Mutating a nanobody against a Klebsiella phage terminase

The target is a phage terminase from Klebsiella, possibly a single domain of it: MLTPAQRHFQKVMAERRGISDERDAETRTAHEQILFRLHMHKSSLSQIQSRQAKAAVKASILPEFQGWIDGTIEGDSGRADPVITTLMVWAVDCSDYALALRIGRYVVKHGLRHAG

The starting nanobody, numbered sequentially along the chain: EVQLVESGGGLVQPGGSLRLSCAASGRTSNLYNMAWFRQAPGQEREFVAGIYVFSGSTLYADSVRGRFTNSRDNSKNTLYLQMNSLRAEDTAVYYCAAREFRGGGLRVAASSYDYWGQGTLVTVSS

This is the structural model for those sequences.
Amino acid sequence: MLTPAQRHFQKVMAERRGISDERDAETRTAHEQILFRLHMHKSSLSQIQSRQAKAAVKASILPEFQGWIDGTIEGDSGRADPVITTLMVWAVDCSDYALALRIGRYVVKHGLRHAG
Amino acid sequence: EVQLVESGGGLVQPGGSLRLSCAASGRTSNLYNMAWFRQAPGQEREFVAGIYVFSGSTLYADSVRGRFTNSRDNSKNTLYLQMNSLRAEDTAVYYCAAREFRGGGLRVAASSYDYWGQGTLVTVSS
Repeated sequence: MLTPAQRHFQKVMAERRGISDERDAETRTAHEQILFRLHMHKSSLSQIQSRQAKAAVKASILPEFQGWIDGTIEGDSGRADPVITTLMVWAVDCSDYALALRIGRYVVKHGLRHAG
Repeated sequence: EVQLVESGGGLVQPGGSLRLSCAASGRTSNLYNMAWFRQAPGQEREFVAGIYVFSGSTLYADSVRGRFTNSRDNSKNTLYLQMNSLRAEDTAVYYCAAREFRGGGLRVAASSYDYWGQGTLVTVSS
């Protein structure tokens, strides 16, 4: 579980990514770390066969990304991000409809697509 | 527990091209970065190009930018280095390296890498 400081850092980096050059080392590093965390969770989930069991695990994972979600939405840049669109799908999968709607409004506002 | 095997080295004339391959096997699921290093005689290992395994994002040493292309196969276990417009100063043993996540971004220091291949020799000569 992230500390309050780590969550805040995640939020700041996600917000800043929306307005930064793609070559900005600090925001690129933060995005690569979030992508890695997401990848490891996808790998763990692929070993689970039950949709209900997957949904429970997704619900337990989503708080780990709260800073990223907050920063991305509050920054409101619309920059393409496979993390935010994956998290929207996971929010739906685990029936967190408040979160799914919050992310979904951002996604619709900016015309973002979920890859695959 | 991760094994890396390079191939594709050889003798080539200046201006020529080579494609190096690095096959990774074993417990590769935790790899965060892969990279190419090179070592010319009497020199230390030098970062050439690196890649974030998940995103495919790359970083190049200034000396090779625009001439070399680092990429991974959809098979996810093979790293490639396409080397074009080769020069005599590109002559070196080329090593594939991989590291697991320990925080931070892609590393350019050889000491940051956990797994190494045996190397493949590239000679650029008339």

All structures and outcomes here are computed predictions, and none has been checked by experiment.

The first mutant combines Tyr32Phe in the nanobody's CDR1 with Gly103Pro in CDR3. The starting design has no reliable placement on the target, so neither old residue has known partners. The pair is predicted to be damaging. The mutant is also unplaced, leaving no contacts to explain why losing a hydroxyl and stiffening CDR3 should cost anything.

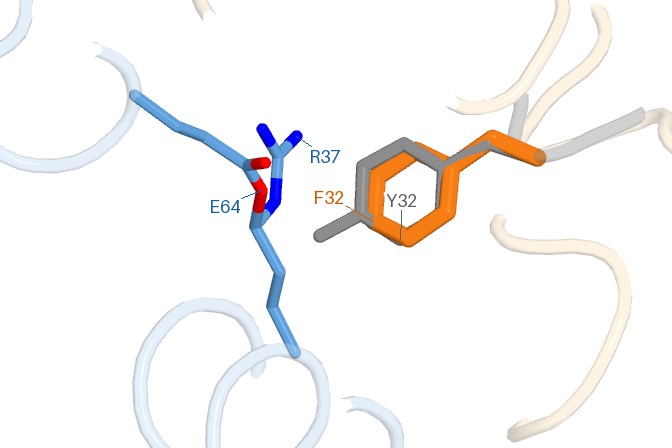
Tyr32Phe near target Arg37 and Glu64, with the old binder laid onto the new pose; in close-ups the old side chain is gray, the new one orange and target residues blue. These views use one predicted model apiece and draw its polar contacts as dashes; the text goes by what most predictions agree on, which may be fewer bonds.

Ser29Tyr and Asn30Val replace two small polar residues in CDR1, while Thr58Glu puts an acid in CDR2. None of the originals has an assignable contact. The modelled interface deteriorates, and the binding position remains uncertain.

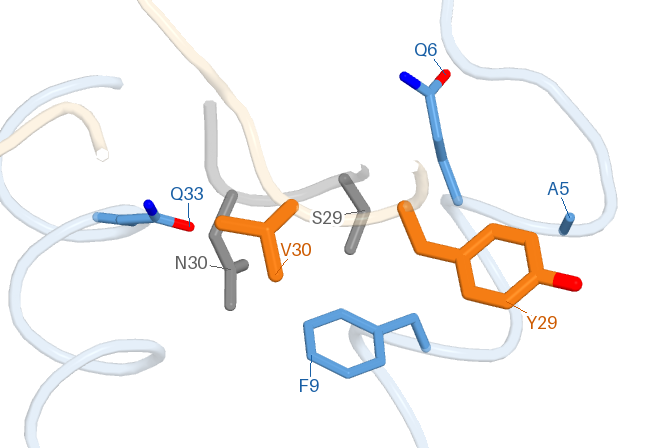
Ser29Tyr and Asn30Val with target Ala5, Gln6, Phe9 and Gln33, the old binder laid onto the new pose.

Still on the starting design, Phe54Ser removes a CDR2 ring, and Gly103Asn and Gly104Arg add side chains to CDR3, all at sites without defined partners. The prediction is that they are damaging. Replacing glycines restricts a loop's shapes, but with no credible complex the cause stays open.

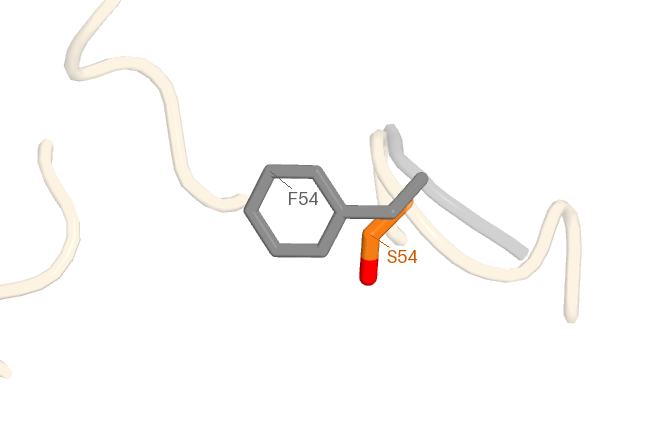
Phe54Ser, with the old binder laid onto the new pose and no target residue close enough to draw.

Next, Asn30Leu makes CDR1 more hydrophobic, Tyr52Asp trades a CDR2 ring for an acid, and Thr58Gln lengthens a polar side chain. Again there are no earlier contacts to consult. The modelled interface deteriorates, and no dependable pose emerges to say why.

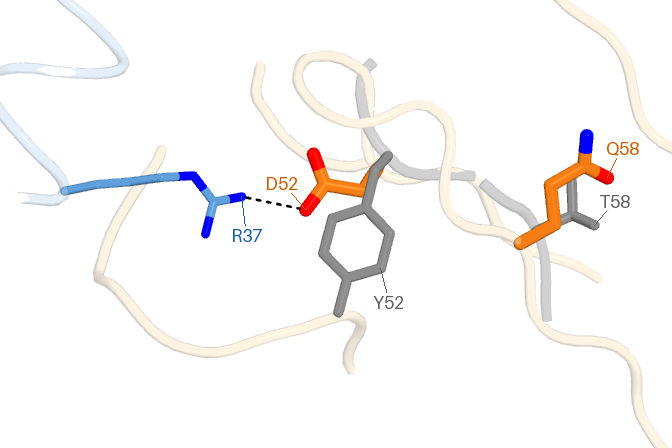
Tyr52Asp and Thr58Gln with target Arg37, the old binder laid onto the new pose.

Tyr52Trp enlarges that CDR2 ring and Gly103Ser adds a small side chain to CDR3, both at positions whose partners are unknown. This combination is predicted to be damaging. It too lacks a convincing pose, and the starting design remains the incumbent.

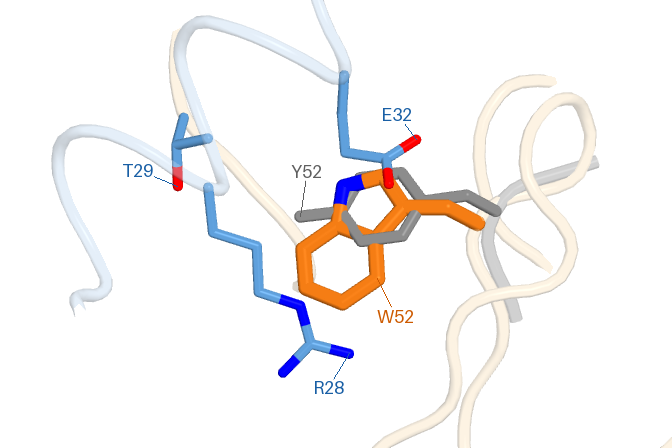
Tyr52Trp with target Arg28, Thr29 and Glu32.

Thr58Asp in CDR2 comes with Val108Gln in CDR3, and neither old residue has an established contact. The modelled interface improves, and both mutations pass into a new incumbent. The nanobody now has a defined position, against a target helix, where Asp58 makes a backbone hydrogen bond to Arg28. Gln108 has no steady partner. An acid may suit the surroundings of an arginine, but no salt bridge appears, and neither mutation can be credited alone.

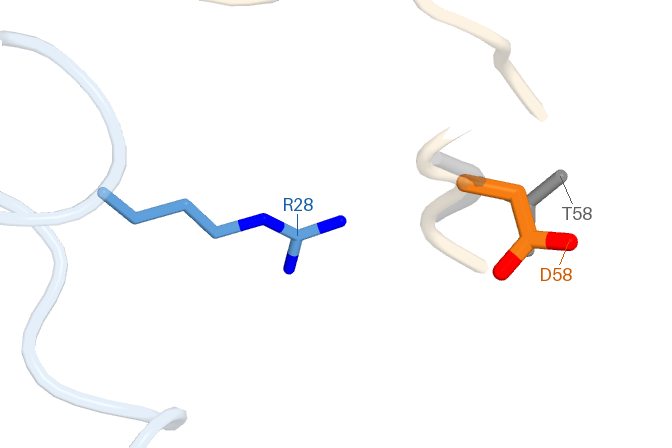
Thr58Asp with target Arg28.

Tyr32Phe and Tyr52Phe each remove a hydroxyl from a contacting ring: the nanobody's Tyr32 rests against target Phe36, and its Tyr52 against target Glu32. The pair is predicted to be severely damaging. The nanobody loses its defined position. Neither tyrosine had an evident hydrogen bond to the target, so the contacts do not explain the loss.

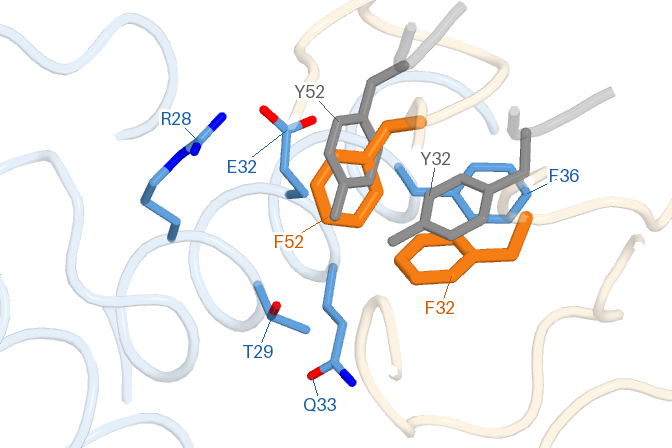
Tyr32Phe and Tyr52Phe with target Arg28, Thr29, Glu32, Gln33 and Phe36.

The same Tyr32Phe and Tyr52Phe, at the rings facing target Phe36 and Glu32, are now joined by Gly105Arg, at a CDR3 glycine that only grazes target Thr29. The modelled interface improves greatly, and this triple mutant becomes the incumbent. Arg105 lies against target Phe9 and forms a salt bridge with Glu26. The nanobody's Phe32 covers target Glu32, Gln33 and Phe36, and its Phe52 covers Thr29 and Glu32. Elsewhere, its Ser57 switches hydrogen-bond partner from target Glu32 to Arg28, Leu59 reaches target Ala25, and framework Arg65 meets target Arg23.

Only Gly105Arg separates this mutant from the preceding one, so it makes the difference in this background. Arginine probably fits because it is long enough to lie along an aromatic ring while offering its charge to an acid. Whether the two phenylalanines help once it is present is unresolved.

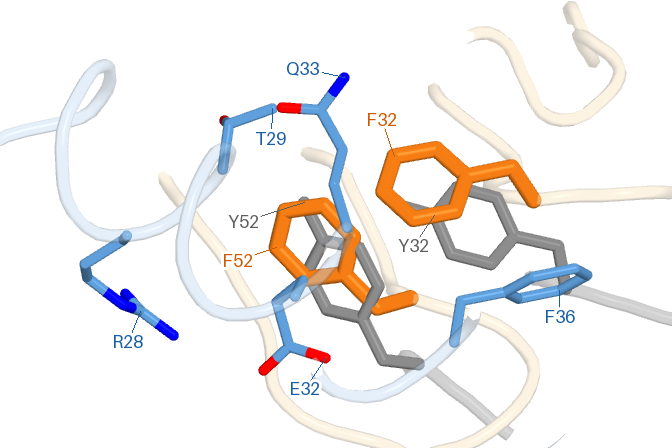
Tyr32Phe and Tyr52Phe with target Arg28, Thr29, Glu32, Gln33 and Phe36.

Phe52Tyr restores the hydroxyl on the ring lying over target Thr29 and Glu32, and Leu59Lys replaces the CDR2 leucine touching Ala25 and Arg28. Together they are predicted to be highly damaging, and no reliable pose survives. Tyr52 was compatible with a pose earlier, which casts some suspicion on the lysine: it would bring a positive charge close to target Arg28.

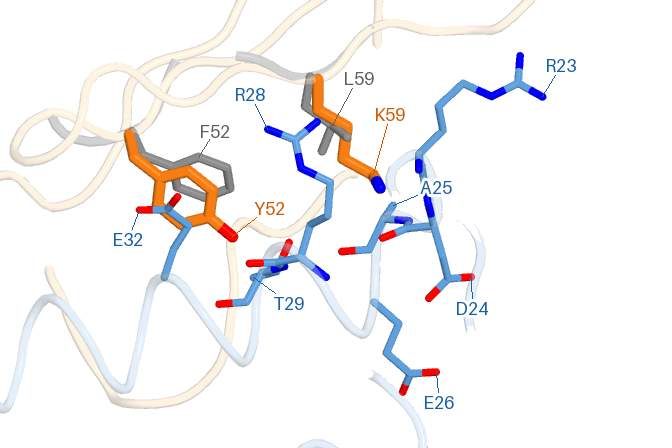
Phe52Tyr and Leu59Lys with target Arg23, Asp24, Ala25, Glu26, Arg28, Thr29 and Glu32, the mutant laid onto the earlier pose.

Phe52Ser, Phe54Met and Arg105His alter three contacting side chains. On the target, Phe52 touches Thr29 and Glu32, Phe54 touches His39, and Arg105 engages Phe9 and Glu26. The modelled interface deteriorates sharply, leaving the nanobody unplaced. Histidine is shorter than arginine and mostly neutral, so it probably cannot keep the salt bridge, though losing the two rings could matter as much.

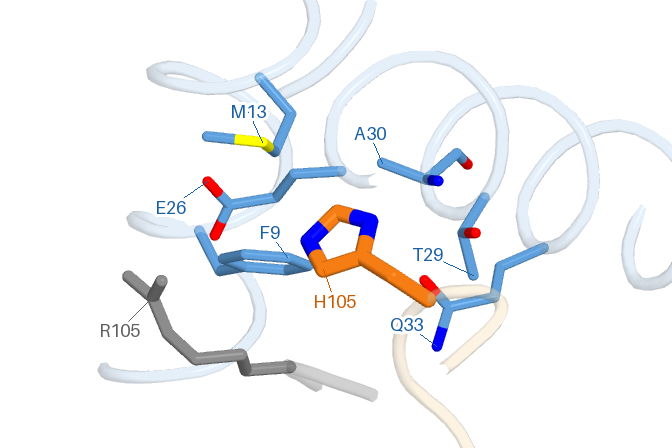
Arg105His with target Phe9, Met13, Glu26, Thr29, Ala30 and Gln33, the mutant laid onto the earlier pose.

Phe52Ile puts a branched side chain over target Thr29 and Glu32, and Phe101Asp replaces the CDR3 ring that spans target Gln33, Phe36 and Arg37. The predicted damage is large, with no trustworthy complex remaining. Aspartate might in principle pair with Arg37, but it offers little to cover Phe36, and isoleucine may be a poor substitute for a flat ring.

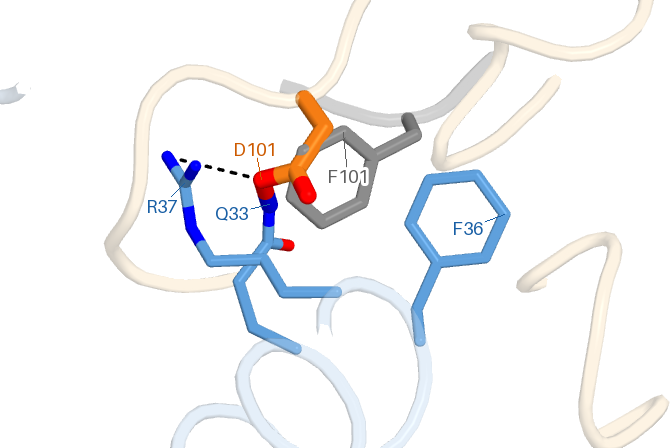
Phe101Asp with target Gln33, Phe36 and Arg37.

In Phe54Asn and Arg102Gly, the outgoing residues are the ring against target His39 and a CDR3 arginine whose backbone hydrogen-bonds to target Gln33. The modelled interface deteriorates badly and the placement becomes uncertain. Glycine can still make a backbone bond, but it may loosen the loop, while asparagine offers His39 less surface.

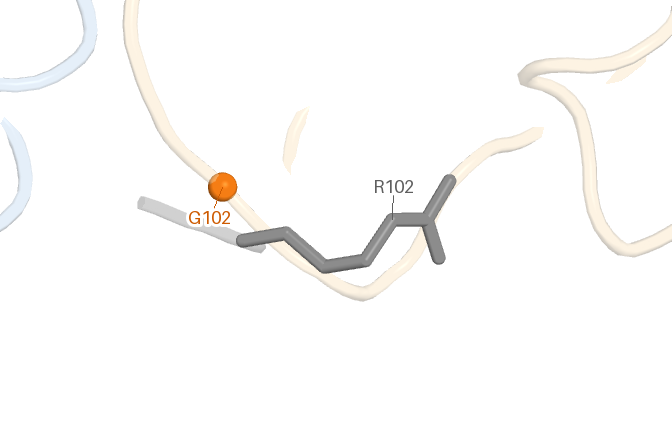
Arg102Gly, with the mutant laid onto the earlier pose and no target residue close enough to draw.

Phe101Leu shrinks the side chain over target Gln33, Phe36 and Arg37, and Gly104Arg replaces a glycine whose backbone bonds to Gln33. This mutant is predicted to be strongly damaging. A pose persists, but it shifts. Leu101 keeps only Phe36, and Arg104 merely brushes target Thr29. The nanobody's Val53 and Phe54 gain backbone hydrogen bonds to target Glu32, which Phe54 also leans against. However, Leu59 leaves target Ala25, Arg65 leaves Arg23, and Arg102 loses its bond to Gln33. A smaller residue at 101 and a bulky one at 104 plausibly unseat CDR3 from around Gln33, a loss the new bonds do not repay.

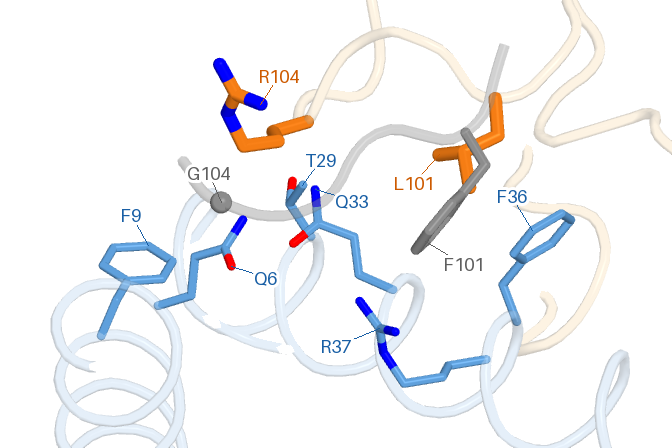
Phe101Leu and Gly104Arg with target Gln6, Phe9, Thr29, Gln33, Phe36 and Arg37.

Another mutant carries Phe52Arg, Gly103Arg and Arg105Leu. Phe52 sits over target Thr29 and Glu32, Gly103 skims Gln6, Gln33 and Arg37, and Arg105 holds Phe9 and Glu26. The modelled interface deteriorates steeply, and the pose dissolves. Leucine cannot form the salt bridge, and the incoming arginines may crowd the helix or be repelled by target Arg28 and Arg37.

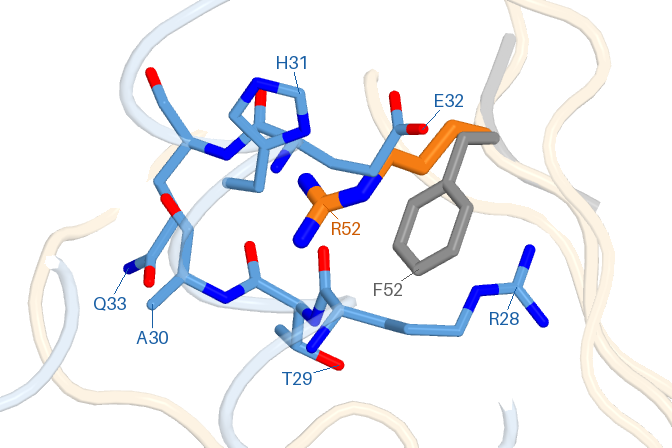
Phe52Arg with target Arg28, Thr29, Ala30, His31, Glu32 and Gln33, the mutant laid onto the earlier pose.

Ser55Trp replaces a CDR2 serine that hydrogen-bonds to target Glu32, and Leu106Pro a CDR3 leucine resting on target Gln33. They are predicted to be very damaging, with no settled placement. Tryptophan is probably too large to reproduce the serine's bond, and proline may distort the backbone right beside Arg105.

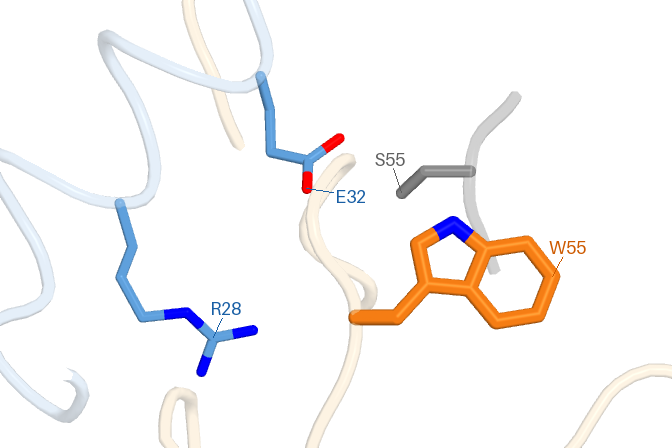
Ser55Trp with target Arg28 and Glu32, the mutant laid onto the earlier pose.

Ser57Pro and Asp58Asn change the two CDR2 residues hydrogen-bonded to target Arg28, while Phe101Pro removes the ring from Gln33, Phe36 and Arg37. The modelled interface deteriorates drastically and can no longer be located with confidence. Proline has neither serine's hydroxyl nor phenylalanine's reach, so both loops probably suffer. The mild change at 58 cannot be judged in such company.

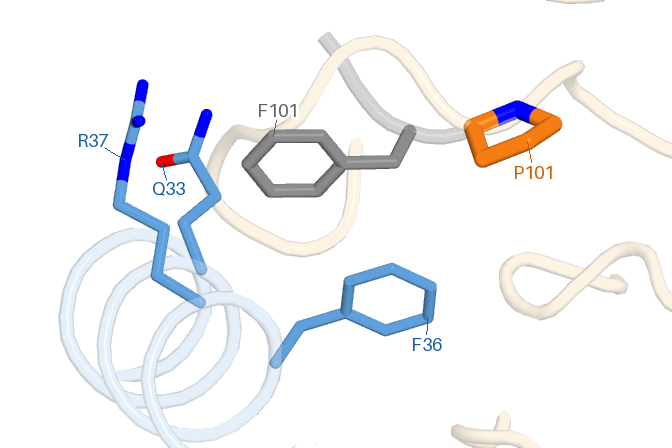
Phe101Pro with target Gln33, Phe36 and Arg37, the mutant laid onto the earlier pose.

Asp58Thr returns to the starting residue, and Arg102Lys swaps one base for another. The old residues make backbone hydrogen bonds to target Arg28 and Gln33, respectively. The pair is predicted to be advantageous and joins the incumbent. Thr58 and Lys102 keep the same bonds, as main-chain contacts often allow, so these contacts do not explain the gain. Evidently the acid at 58 is dispensable in this background.

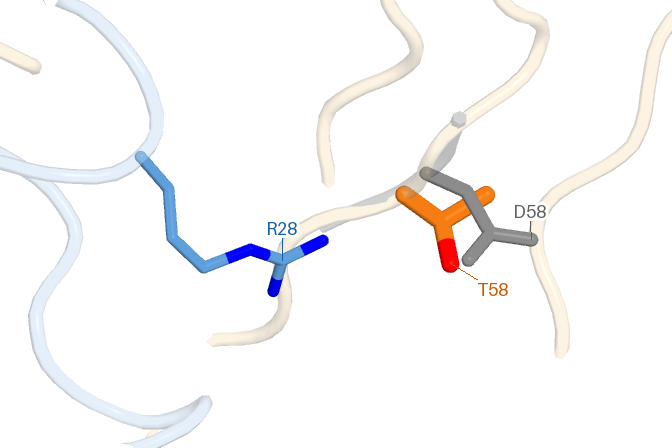
Asp58Thr with target Arg28.

Phe101Gln and Leu106Asn put amides in place of the ring over target Gln33, Phe36 and Arg37 and the leucine that now touches Thr29 and Gln33. The modelled interface deteriorates markedly, and the nanobody is again unplaced. Although most of these partners are polar, they seem to be better served by nonpolar cover than by more hydrogen-bonding groups.

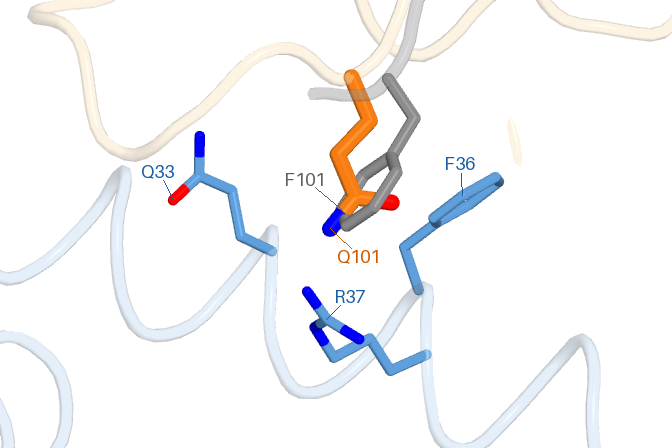
Phe101Gln with target Gln33, Phe36 and Arg37.

The best design is therefore the incumbent carrying Tyr32Phe, Tyr52Phe, Arg102Lys, Gly105Arg and Val108Gln. Its modelled interface is confidently placed and greatly improved over the start, with Gln108 now hydrogen-bonded to target Thr29.

Its sequence is: EVQLVESGGGLVQPGGSLRLSCAASGRTSNLFNMAWFRQAPGQEREFVAGIFVFSGSTLYADSVRGRFTNSRDNSKNTLYLQMNSLRAEDTAVYYCAAREFKGGRLRQAASSYDYWGQGTLVTVSS

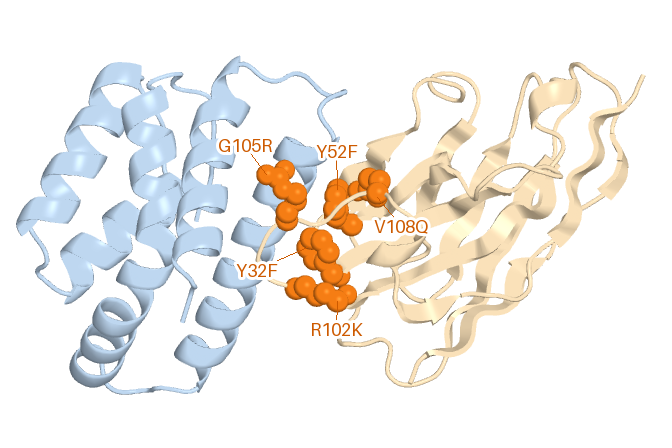
The final complex, with the target pale blue, the binder pale orange and side chains that differ from the start as orange spheres.

The predictions favor a binder that covers the target's helical face from Ala25 to His39 and reaches across to Phe9. The best-supported feature is arginine at nanobody position 105, bridging target Phe9 and Glu26. Around it they favor nanobody rings at 32 and 101 over target Gln33 and Phe36, at 52 over Thr29 and Glu32, and at 54 against His39. Leucines at 59 and 106 extend that cover to target Ala25, Arg28 and Thr29.

For the polar contacts, the predictions favor small nanobody serines at 55 and 57 for target Glu32 and Arg28, glutamine at 108 for Thr29, and an undisturbed backbone at 58, 102 and 104 for Arg28 and Gln33. They argue against replacing the binder's rings with smaller or charged residues, introducing proline into the contacting loops, adding bulk at glycines 103 and 104, or putting positive charge at 59. These cautions all come from combined mutations, so they are less certain for any single position.